Side-chain swaps in a minibinder for a TupA-like protein

A lone phenylalanine stood among the leucines, valines and arginines of the site on this target, a teichuronopeptide biosynthesis TupA-like protein from Actinomycetes. Variants of an 82-residue minibinder were compared against it, each made from the best design so far. Every structure and outcome here was computed, and none was measured.

Target sequence: MNRHVKKAGSIVVSRLPLRLRRELLYFRYFRRPIAKHPVTFLDKIQWRVLHDRRQIIAIGGDKLAMKAHATSASSAKVPETIWQGEGIADILDVDWGCEWVLKPREGSGYLAFGSGPLRSSNVSVESVSQWKQMDQYKVQGEWAYGQSEPGYFLERRIPTPNGDSPNDLRFFVFDGTVRLVQTDTPRFDGVRRRFYTPEWEPLEVTQGLAQLAPPAPRPDRLEEMLRIATEIGAGYDFIRVDLYDVPDGIYFGEIPPYPTGGMGRYSDDEFDKWLGSFWTLPLSSKV

Starting binder: MTKAEEDKLKIAELFSTGQMTRRQLKDLYQAALEIYLDSKEIYKKLTDGKKRERFREYIDLLKEMLEMMEEMLEATKGEPDD

The two are predicted to dock like this:
């Protein structure tokens, strides 16, 4: 009986003990065990994956909760949510009268966009069901992404002059202070990335497979974005705040709790240690 | 009970209840074995006492896991992998 009911290959792997999964995955990238006393930024991300179960971290796994947080905490514009639900079957033919983005409530990195009915943009129940098969919590043990109710939501697309993807800036906030800004430029063959100080001094550090982007001009609204990132990041020991700088204003993007899953190795280990020095982990009550 | 002992019990539970196939156990075993062997080679080169101690703990954990998985695979020898 038991043996011919069993069918779930990769799903069963996701049920392995979390510590074991993280240790094996970490060793593949770093060729060492996870540090018991983390010092670097990436090792502190491992601590968060393994141990941090606070509700403020769970917010980063739920795109509707994070929009509510950004609204209450900051002056950022937040894209309007025009619909939400557990499934999209009943809305495939609704004409929303605007440009929209469809996103899963849980998870990261999946979206569809269009301007008419979902069906006219090749969105179907089948196409969005594929988003649920890549549950980061089950595979990589990123707890926050398992804390959301499943579902979908539709939001108004952020206005840009030519319909271009909005300019994305990512702010690393440590105990209320931004210490690092990241920019990513998607390309056909990968991502170009550049890190900056809060003063917009470019840094010569690469991460993972991303190529080093040439330095970009200082944004005119940098100080406003730094302030907004600080407002959203208030109350966190560490959180990354992603913002869009568009002509219409500064829009909230997301607050991912585990940048790169802590596996995106920097080209300079001293940079990793330096960044980690700004992060004071919350005190464990374990004796 | 240590975290290592808890992990071993969870793996044994998954396999004994049919939640992990023999093929999946073989794949886990092979991945752990490769890491174990690499860790031993790195350990030979380490001179820092804290890093050596951490690596020794890790190598010991992997050895215990490998031994348990070998026993489970031997106990089910001849059964289908899937």
């Amino acid at each position: 009986m038991n043996r011919h009911v069993k069918k779930a290959g990769s799903i069963v792997v996701s049920r392995l003990p979390l510590r074991l999964r993280r240790e094996l995955l970490y060793f593949r990238y770093f060729r060492r065990p996870i540090a018991k006393h983390p010092v670097t930024f990436l090792d502190k991300i491992q601590w968060r994956v393994l141990h941090d179960r606070r509700q403020i971290i769970a917010i980063g796994g739920d795109k509707l909760a994070m929009k509510a947080h950004a609204t209450s905490a900051s002056s950022a514009k937040v894209p309007e949510t025009i619909w939400q639900g557990e499934g999209i079957a009943d809305i495939l033919d609704v004409d929303w009268g605007c440009e929209w983005v469809l996103k899963p409530r849980e998870g990261s990195g999946y979206l569809a966009f269009g301007s008419g009915p979902l069906r006219s943009s090749n969105v179907s129940v089948e196409s969005v069901s594929q988003w649920k098969q890549m549950d980061q919590y089950k595979v990589q043990g990123e707890w926050a992404y398992g804390q959301s109710e499943p579902g979908y939501f539709l939001e108004r697309r952020i206005p840009t002059p030519n319909g271009d993807s909005p300019n994305d800036l990512r702010f690393f906030v440590f105990d209320g202070t931004v210490r690092l800004v990241q920019t990513d430029t998607p390309r056909f063959d990968g991502v170009r990335r550049r890190f900056y100080t809060p003063e917009w001094e470019p840094l010569e550090v690469t991460q993972g497979l991303a190529q080093l982007a040439p330095p970009a001009p200082r944004p005119d609204r940098l100080e406003e974005m730094l302030r907004i990132a600080t407002e959203i990041g208030a109350g966190y020991d560490f959180i990354r705040v992603d913002l869009y700088d568009v002509p219409d204003g500064i829009y909230f993007g997301e607050i991912p709790p585990y940048p790169t899953g802590g596996m995106g190795r920097y080209s300079d280990d001293e940079f990793d240690k330096w960044l980690g020095s700004f992060w004071t982990l919350p005190l464990s009550s374990k004796v | 009970m240590t975290k290592a002992e808890e992990d071993k019990l969870k793996i044994a539970e998954l396999f004994s209840t049919g939640q992990m196939t023999r093929r999946q156990l073989k794949d886990l075993y092979q991945a752990a074995l490769e890491i174990y062997l690499d860790s031993k080679e790195i350990y030979k080169k380490l001179t820092d006492g804290k890093k050596r101690e951490r690596f020794r703990e890790y190598i010991d954990l992997l050895k215990e896991m490998l031994e348990m998985m070998e026993e489970m695979l031997e106990a089910t020898k001849g059964e289908p992998d899937d």

Round 1. Y58N replaced a tyrosine in the binder's third helix. Its contacts were unknown, because the starting design could not be placed reliably on the target. The swap came out behind in the prediction. The variant had no dependable pose either, so contacts could not explain the result.

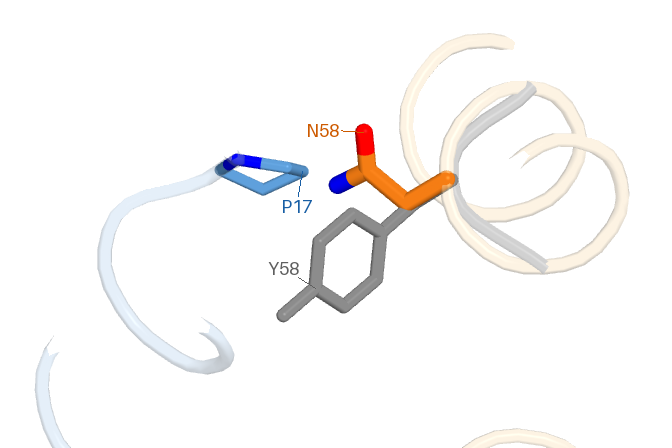
Y58N near target P17, with the old binder laid onto the new pose, the old side chain in gray, the new in orange and the target in blue. Here and below, any dashes link polar atoms that lie close in one sampled model; the text follows the consensus of the predictions, so the two can differ.

Round 2. D7H+G18A changed an aspartate in the binder's first helix and a loop glycine, again with no known contacts. The calculation disfavored the pair. Placement stayed uncertain, and neither swap could be blamed individually.

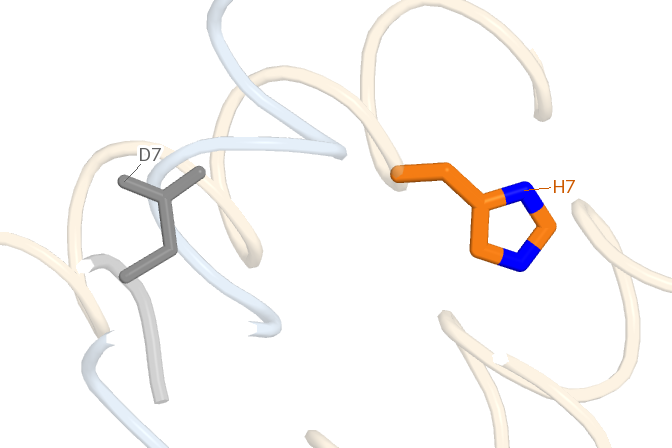
D7H, with the old binder laid onto the new pose and no target residue near enough to draw.

Round 3. K3I+M65I put isoleucines in the binder's first and third helices, replacing residues whose partners were unknown. The modelled interface improved greatly, and both swaps were carried forward. In a now credible pose, I3 rested against target R19 and I65 against target L20. Isoleucine plausibly suited both the arginine's hydrocarbon stem and the leucine, though the two contributions could not be separated.

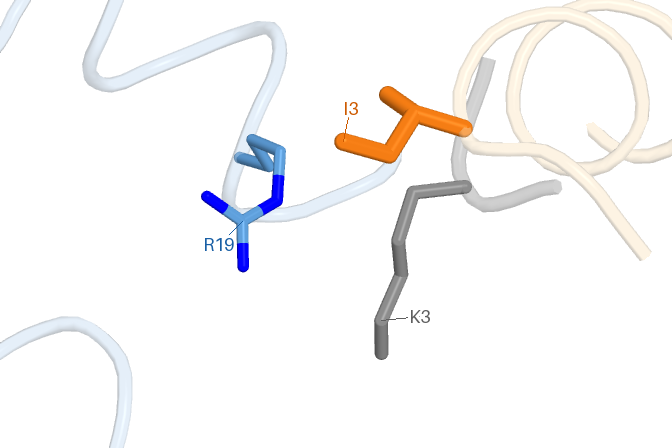
K3I beside target R19.

Round 4. D38W replaced a second-helix aspartate that lay against target F27 and R31 and formed a salt bridge with the arginine. This variant fell far behind in the prediction. It could no longer be placed with confidence, perhaps because tryptophan both removed the charge pair and needed much more room.

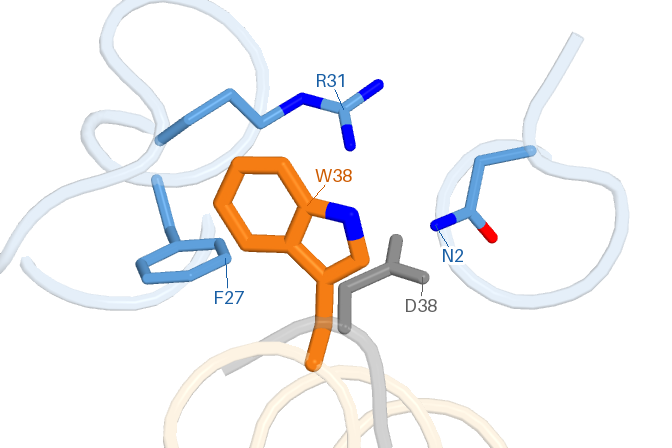
D38W with target N2, F27 and R31.

Round 5. R54E reversed a charge in the binder's third helix. The arginine had made a salt bridge with target E23, touched P33 and K36, and hydrogen-bonded to the backbone of I34. By the model, the variant was less likely to bind. Glutamate only grazed target P33. It could neither pair with E23 nor donate that hydrogen bond, which may have mattered in this design.

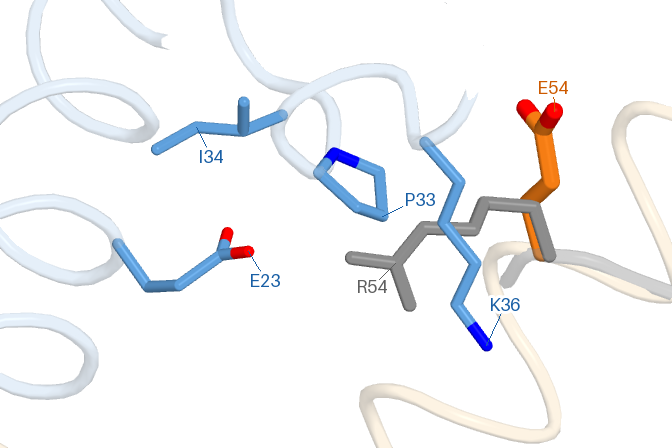
R54E with target E23, P33, I34 and K36.

Round 6. I35F enlarged a second-helix side chain nestled against target L24 and F27. The modelled interface deteriorated sharply. No reliable pose remained, suggesting that being hydrophobic was not enough here and that a rigid ring did not fit where the branched isoleucine had.

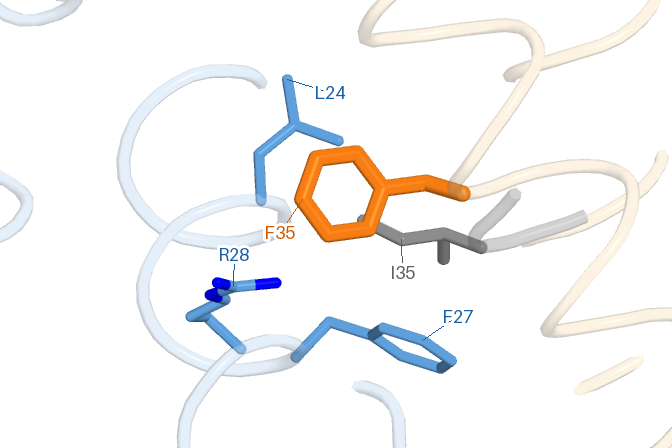
I35F with target L24, F27 and R28.

Round 7. A32I enlarged a second-helix alanine that had no consistent contact with the target. The calculation favored the swap, and it joined the best design so far. I32 reached target L24, probably filling a hydrophobic gap that alanine had left open. Elsewhere, binder Q19 now used its backbone for its hydrogen bond to target R15.

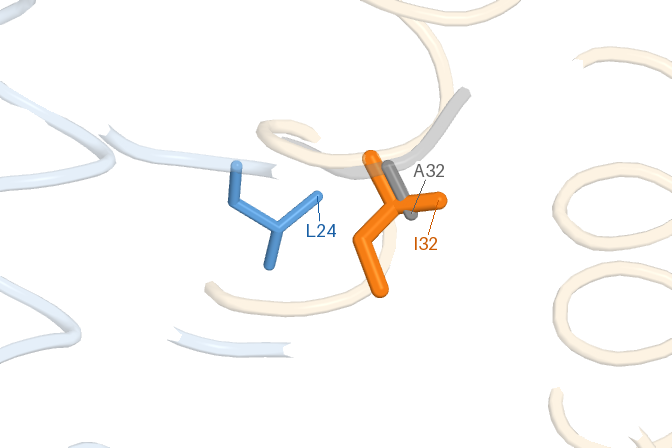
A32I beside target L24.

Round 8. L62A shortened a third-helix leucine that only brushed target L24. The variant came out behind in the prediction. A62 made no lasting contact, and binder I32, S39 and I65 lost their packing against target L24, F27 and L20, respectively. The leucine may have braced the helices that presented those residues.

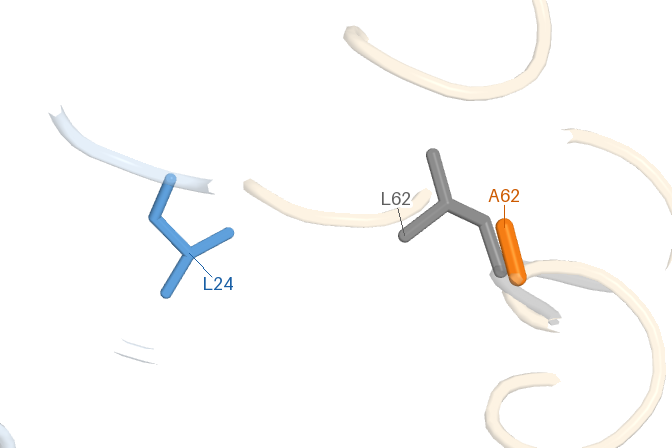
L62A near target L24.

Round 9. L28F replaced a second-helix leucine that leaned on target L16. The calculation strongly disfavored it. The ring touched both V13 and L16 of the target, while binder D7 came away from target L20. The extra bulk may have shifted the binder, gaining a neighbor at the expense of the overall fit.

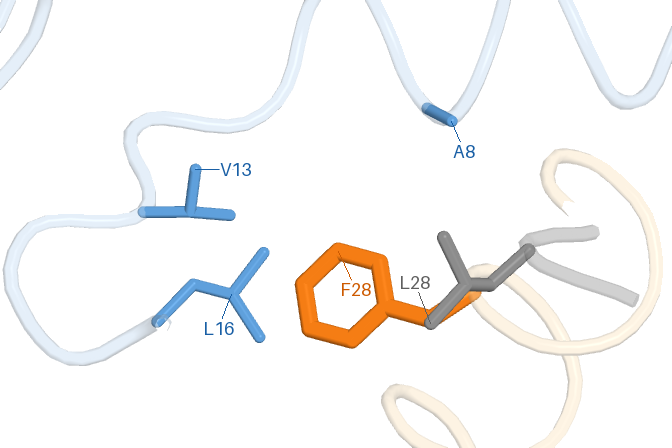
L28F with target A8, V13 and L16.

Round 10. I32Q put a polar side chain where the second helix met target L24. The model rated this variant less likely to bind. Glutamine still reached L24, but binder D7 and I65 lost target L20, and binder S39 lost target F27. An amide was probably a poorer match for this oily surface than isoleucine.

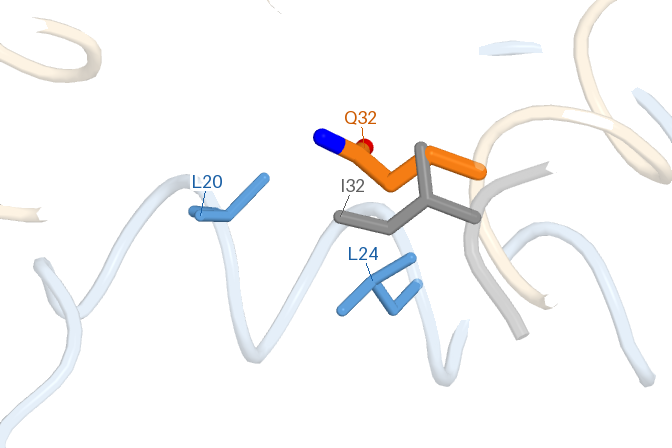
I32Q with target L20 and L24.

Round 11. R54E was tried again, now in the design carrying A32I. As before, the arginine had paired with target E23, touched P33 and K36, and bonded to the I34 backbone. The prediction was essentially unchanged. Glutamate merely skimmed target P33, A35 and K36, so the contacts did not explain the tolerance. Set beside round 5, this suggested that the arginine's value depended on the rest of the binder. R54 was retained.

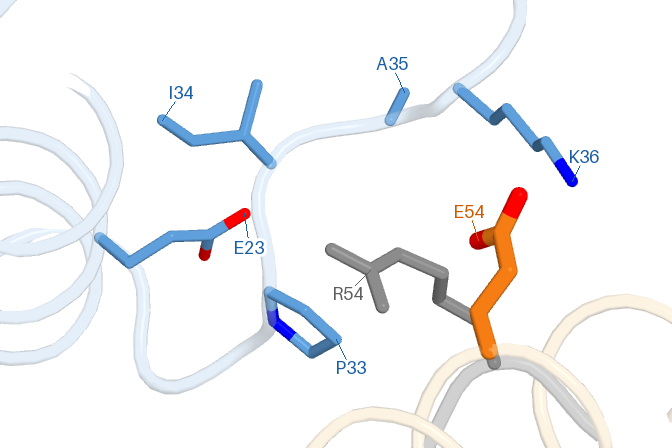
R54E with target E23, P33, I34, A35 and K36.

Round 12. E57S removed a third-helix glutamate that formed a salt bridge with target K36. The variant came out about level in the calculation and was not kept. Serine had no steady partner, while binder D27 gained contact with target K7, and binder Q30 and A31 with target H4. Either these offset the loss, or the bridge contributed little, as is common for charge pairs exposed to water.

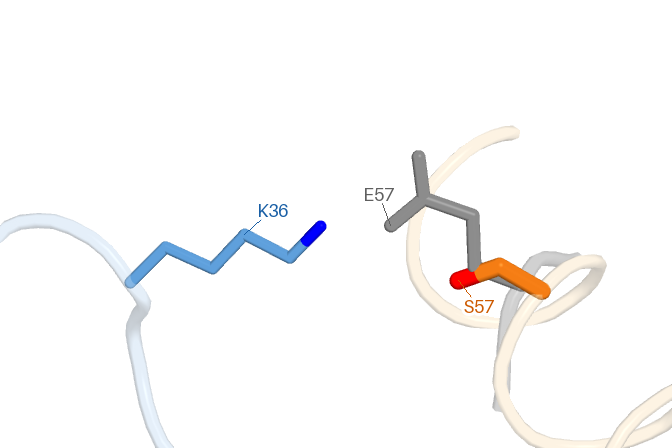
E57S near target K36.

Round 13. D7G removed a first-helix side chain that formed a salt bridge with target R19 and lay against L20. The swap came out far ahead in the prediction and was adopted. Glycine only lightly touched target P17 and L20, but its neighbors gained contacts. The backbone of binder M1 hydrogen-bonded to target R19, binder I3 reached L20, and binder E6 met P17. Clearing a charged group from beside the leucine probably let the helix settle closer.

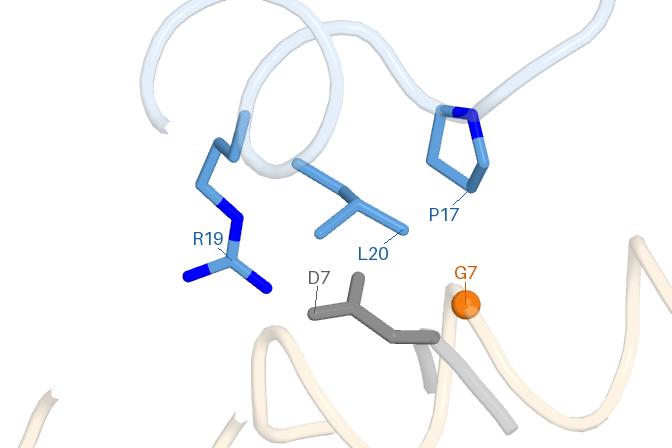
D7G with target P17, R19 and L20.

Round 14. S39P replaced a second-helix serine that sat against target F27. The modelled interface deteriorated. Proline kept that contact and binder Q19 gained a hydrogen bond to target R15, but binder I32 lost target L24. Proline lacks the backbone hydrogen that a helix relies on, so it may have distorted this one.

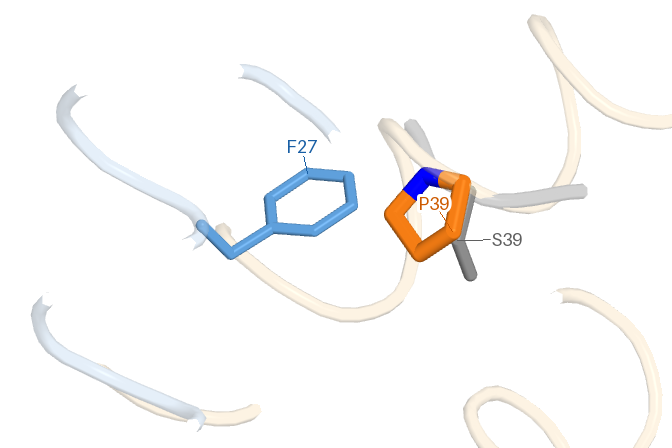
S39P beside target F27.

The best design overall carried K3I+D7G+A32I+M65I. It finished far ahead of the start in the prediction, with a confidently modelled interface.

Final binder: MTIAEEGKLKIAELFSTGQMTRRQLKDLYQAILEIYLDSKEIYKKLTDGKKRERFREYIDLLKEILEMMEEMLEATKGEPDD

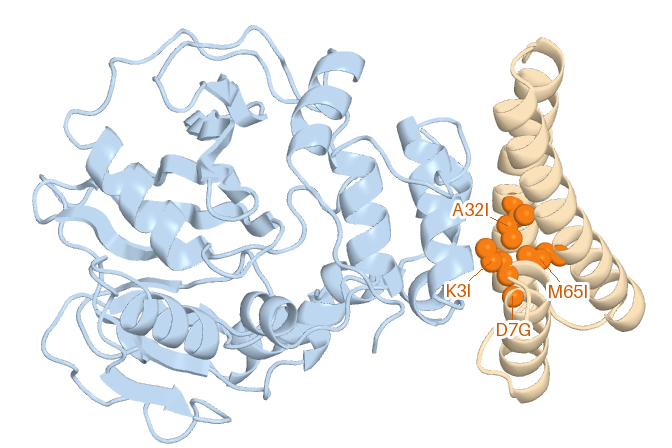
The final complex, with the target in pale blue, the binder in pale orange and the side chains that differ from the start as orange spheres.

The predictions favored a binder that covered the target's L16, L20, L24 and F27 with aliphatic side chains: leucine at binder position 28 and isoleucine at 32 and 35, plus the isoleucines at 3 and 65, which were tested only together. They also favored glycine over aspartate at 7, and leucine at 62, apparently as support. Binder F55 and Y58 lay against target F27 and P33, though neither was varied in a reliably placed design.

Among the charged positions, the calculation preferred aspartate to tryptophan at binder position 38, facing target R31. Binder R54, facing target E23, mattered in one design but not another, and E57 appeared dispensable. The swaps to avoid, by the model, were aromatic rings at 28, 35 and 38, glutamine at 32, alanine at 62 and proline at 39.